The target is a cyanobacterial (Cyanophyceae) protein, the cytotoxic translational repressor of a toxin-antitoxin stability system.

Target sequence: MSLEVRYARSFLIDLKNLEPSAYERVYDFIFTEFTDKWQMRSLPELRRLDNDGIFHRFTLDNYLIGIEIRGEIIKFLRVIPMPDV

Starting nanobody, numbered sequentially rather than by an antibody scheme: QVQLVETGGGLVQPGGSLRLSCTASGFTSSNTEDNWVRQAPGKGLEWLSGIIVKSGGISYADSVKGRFTISRDNAKNTLYLQMNSLQPDDTAVYFCARLPIEALTRPGPPGVYWGQGTQVTVSS

All structures and binding outcomes here are computational predictions, and none has been measured experimentally.

## Trial 1: I52L

Binder I52, in CDR2, rests against target R47 and L49. With leucine there, the design ranks higher and becomes the baseline. L52 keeps only the L49 contact, and binder S59 also stops packing against R47. The gain may come from a better fit when the side chain branches farther from the backbone.

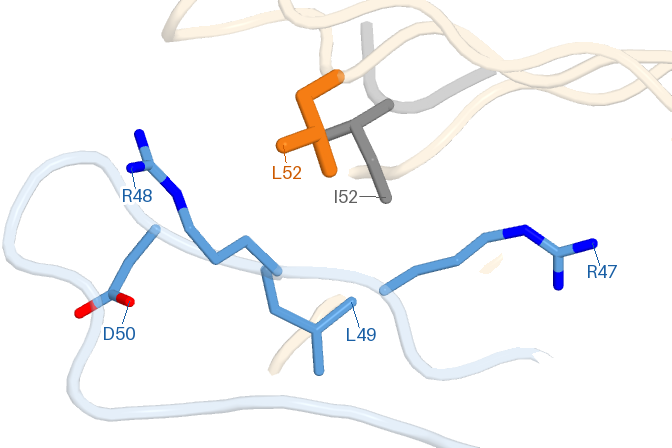
I52L beside target R47, R48, L49 and D50, with the old side chain gray, the new one orange and target residues blue. These views use one predicted model apiece and draw its polar contacts as dashes; the text goes by what most predictions agree on, which may be fewer bonds.

## Trial 2: S55D

S55 in CDR2 hydrogen-bonds to target N51. Aspartate is predicted to stabilize the complex and is carried forward. D55 packs against N51 and forms hydrogen bonds involving each residue's backbone, which probably anchors the nanobody more firmly to this target loop.

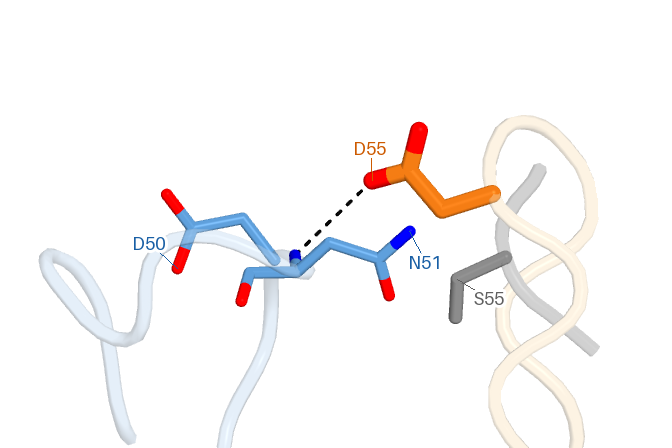
S55D with target D50 and N51.

## Trial 3: G108S

The backbone of G108, in CDR3, hydrogen-bonds to target R78. Serine ranks lower. It only grazes R78, and binder A103 loses its own backbone bond to that residue. Adding a side chain seems to hinder the close approach these bonds need.

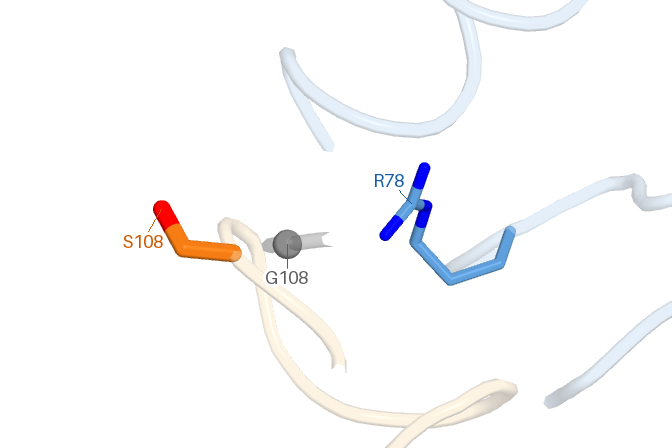
G108S with target R78.

## Trial 4: V112L

V112 in CDR3 lies against target P83. Leucine is predicted to be harmless but no improvement, so valine stays. The longer side chain reaches target M82 as well as P83, but the extra hydrophobic contact apparently adds little.

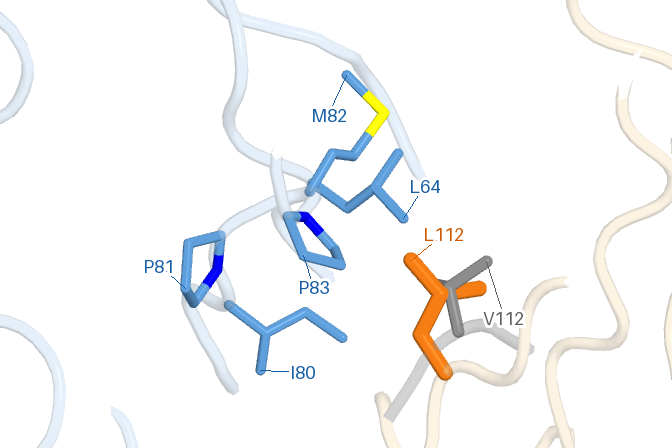
V112L with target L64, I80, P81, M82 and P83.

## Trial 5: G108D

Aspartate replaces the CDR3 glycine whose backbone bonds to target R78. The edit is predicted to be very harmful, and no reliable bound arrangement emerges. A negative charge near arginine looks attractive, but it likely cannot make up for losing glycine's small size and flexibility.

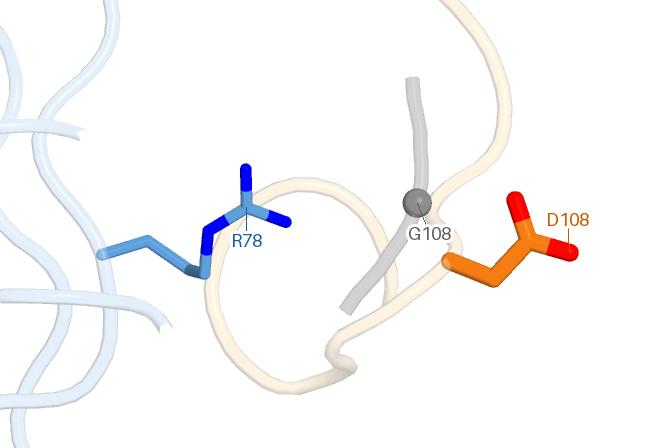
G108D with target R78.

## Trial 6: L52F

Binder L52, which touches target L49, becomes phenylalanine. This variant ranks far lower. The ring contacts target R47, L49 and R57, and the nanobody shifts. Binder N35 and V37 now meet target M82, binder W47 moves from target R47 to T59, and binder D55 loses its packing on target N51 and its bond to that residue's backbone. The ring probably fits only by displacing CDR2.

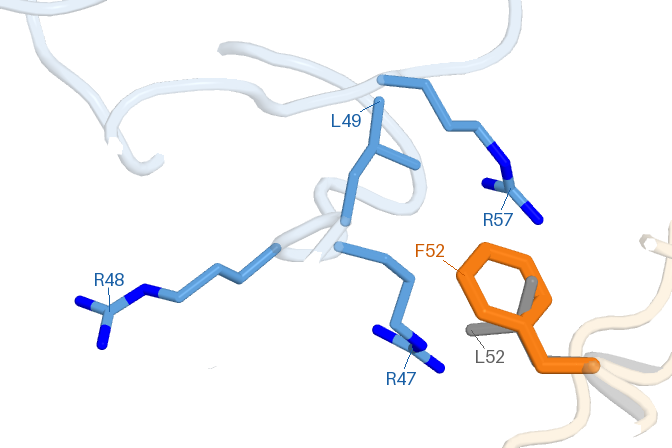
L52F with target R47, R48, L49 and R57, the old binder overlaid on the new pose.

## Trial 7: L104W

L104 in CDR3 nestles among target L49, R57, L64, G66 and I80. Tryptophan is predicted to destabilize the complex severely, leaving the nanobody's placement uncertain. This largely nonpolar hollow is probably too tight for an indole ring.

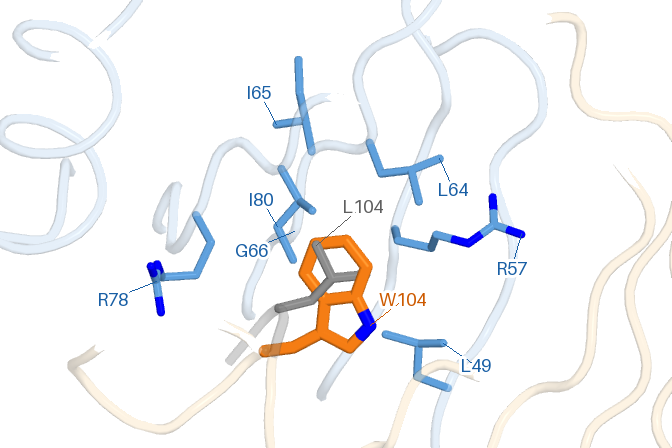
L104W with target L49, R57, L64, I65, G66, R78 and I80.

## Trial 8: L52V

Valine shortens the CDR2 side chain that leans on target L49. The design ranks lower, although V52 still touches L49 and binder E33 now does too. Valine, like isoleucine, branches next to the backbone, a shape that may suit this spot less well than leucine's.

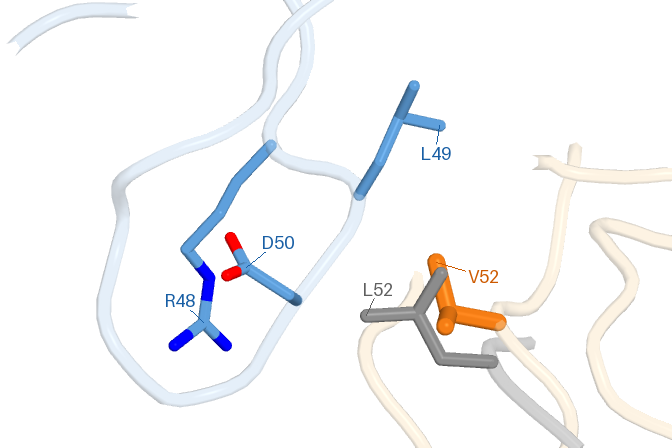
L52V with target R48, L49 and D50.

## Trial 9: A103I

A103 in CDR3 makes a backbone hydrogen bond to target R78. Isoleucine here is predicted to be very harmful. It keeps the bond and adds packing against target I80, so the contacts do not explain the drop. A bulky, branched residue may strain the loop.

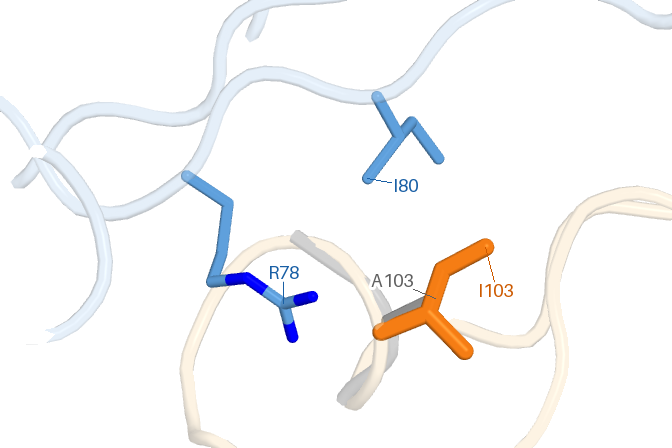
A103I with target R78 and I80.

## Trial 10: G108Q

This edit puts a long, neutral side chain on binder G108, a backbone partner of target R78. The result ranks far lower. Q108 finds no lasting contact with the target. Binder P109 now meets R78, but binder A103 loses its bond to it and binder P110 leaves target I80. As with serine, the side chain appears to disturb the surrounding loop.

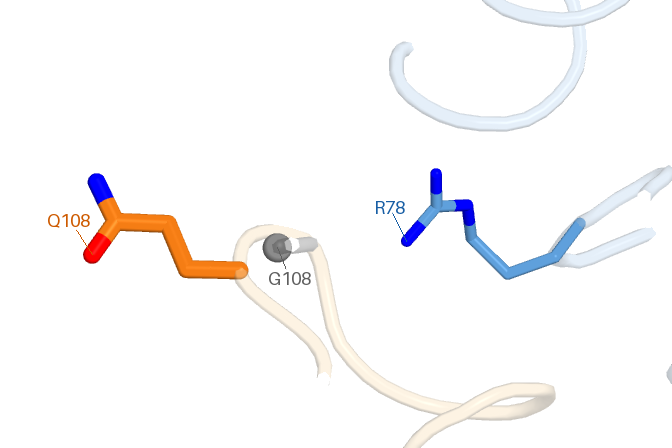
G108Q with target R78.

## Trial 11: E33R

In the baseline, E33 of CDR1 forms a salt bridge with target R57. Reversing the charge is predicted to destabilize the complex greatly, and the variant cannot be placed with confidence. The likely cause is that attraction turns into repulsion on an arginine-rich surface.

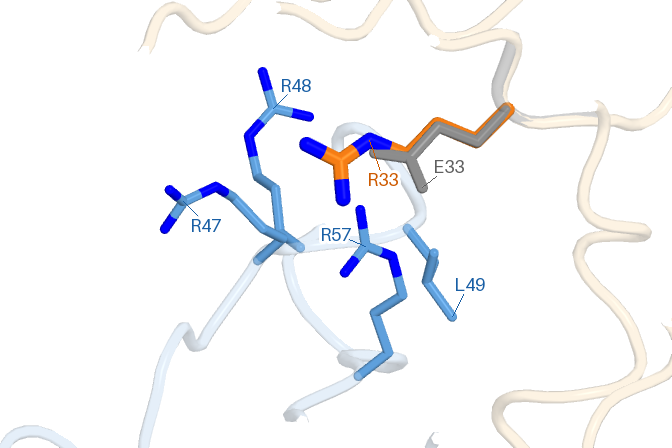
E33R overlaid on the earlier design's pose, with target R47, R48, L49 and R57.

## Trial 12: A103M

Methionine replaces binder A103, whose backbone bonds to target R78. The edit is predicted to be harmful. M103 retains that bond and reaches target I80, as isoleucine does, so again the contacts offer no explanation. Its flexibility may account for the smaller penalty at a position that seems to prefer little bulk.

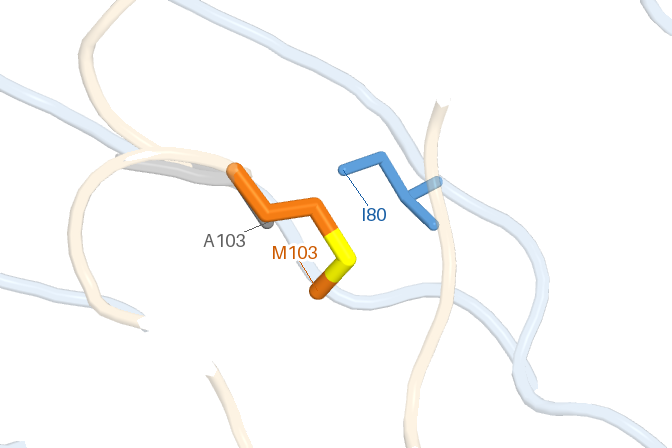
A103M with target I80.

## Trial 13: P110D

P110 in CDR3 sits against target I80. Aspartate ranks higher and joins the baseline. D110 has no persistent target contact, binder G108 loses its bond to target R78, and binder V112 leaves target P83. These losses do not explain the gain. The loop may relax without proline, or the negative charge may complement the target's arginines from a distance.

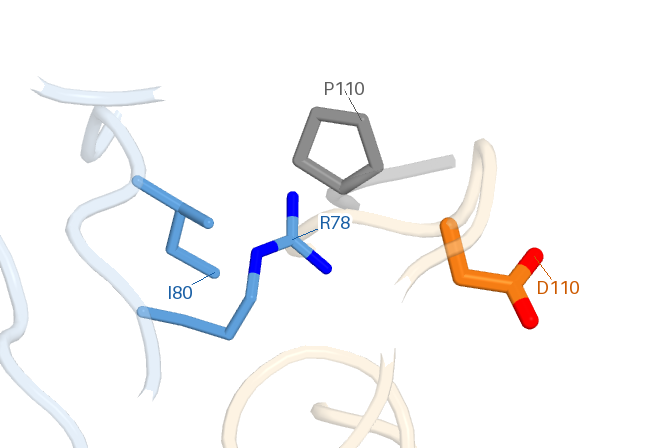
P110D with target R78 and I80.

## Trial 14: G108S

Serine is tried on the baseline carrying D110, where binder G108 only brushes target R78. This time it ranks about the same, and glycine is kept. S108 makes similarly faint contact. With the backbone bond at this position already gone, serine probably has less to disrupt than in trial 3, a sign that an edit's cost can depend on its neighbors.

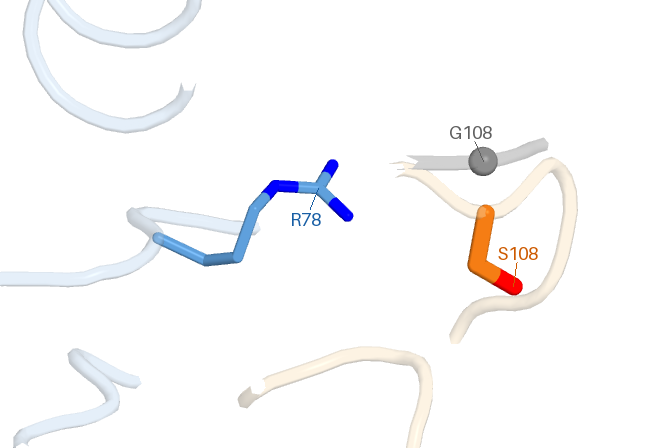
G108S with target R78.

## Trial 15: L104Y

Tyrosine takes the place of binder L104 amid target L49, R57, L64, G66 and I80. It ranks far lower and yields no dependable model of the complex. Together with the tryptophan result, this suggests that the hollow suits a compact aliphatic group better than a rigid aromatic ring.

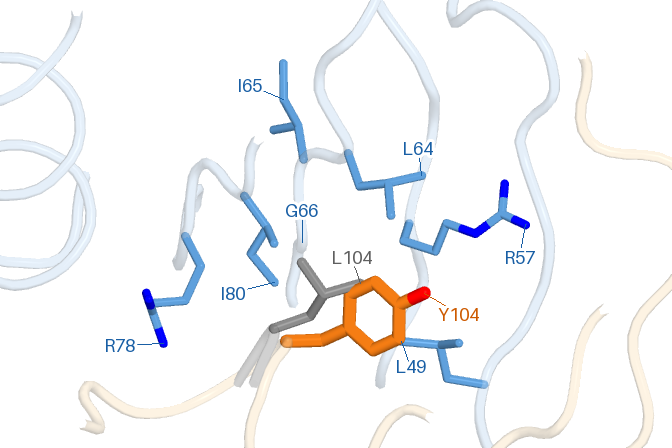
L104Y with target L49, R57, L64, I65, G66, R78 and I80.

## Trial 16: A103E

Glutamate brings a negative charge to binder position 103, where alanine's backbone bonds to target R78. The edit is predicted to be strongly destabilizing, and the binding geometry is left unresolved. Any attraction to arginine is presumably outweighed by the cost of fitting a larger, charged side chain.

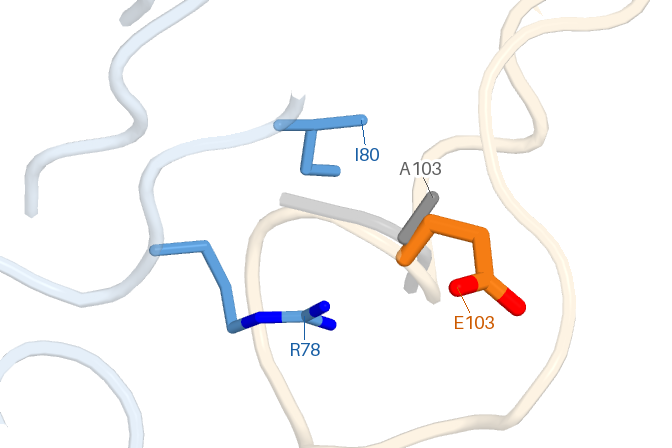
A103E with target R78 and I80.

## The final design

The best design overall is I52L/S55D/P110D. It ranks far higher than the start, and its interface is predicted with moderate confidence.

Final sequence: QVQLVETGGGLVQPGGSLRLSCTASGFTSSNTEDNWVRQAPGKGLEWLSGILVKDGGISYADSVKGRFTISRDNAKNTLYLQMNSLQPDDTAVYFCARLPIEALTRPGPDGVYWGQGTQVTVSS

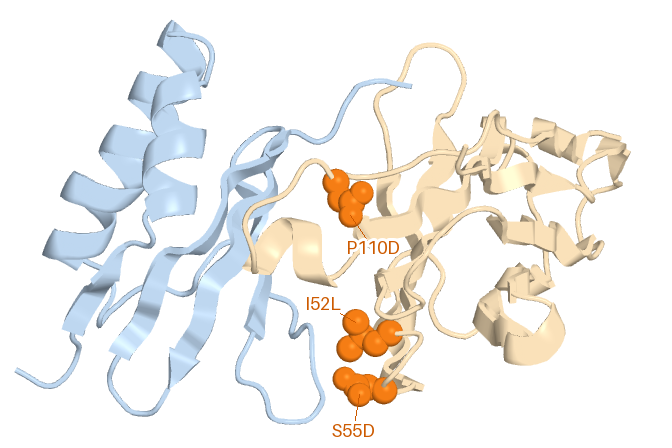
The final complex, with the target pale blue, the binder pale orange and side chains that differ from the start as orange spheres.

## What this target wants

The predictions favor a CDR3 that lies closely along the target's strands. Binder L104 fills the hollow formed by target L49, R57, L64, G66 and I80, while the backbones of binder A103 and R106 bond to target R78. Leucine is preferred to large aromatics at 104, and alanine to every larger residue tried at 103. Aspartate is favored over proline at 110. Glycine is the safest choice at 108, where serine is tolerated only alongside D110.

In the other loops, the predictions favor an acidic E33 facing target R57, leucine at 52 against target L49, and aspartate at 55 against target N51. A positive charge at 33 is disfavored, as are phenylalanine and the beta-branched valine and isoleucine at 52. Framework L45, F95 and W114 cover the target's tail around P83 and V85, although no trial tests their contribution.

Above all, the predictions discourage adding bulk merely to gain contacts, or assuming that an acidic residue will help wherever a target arginine is near.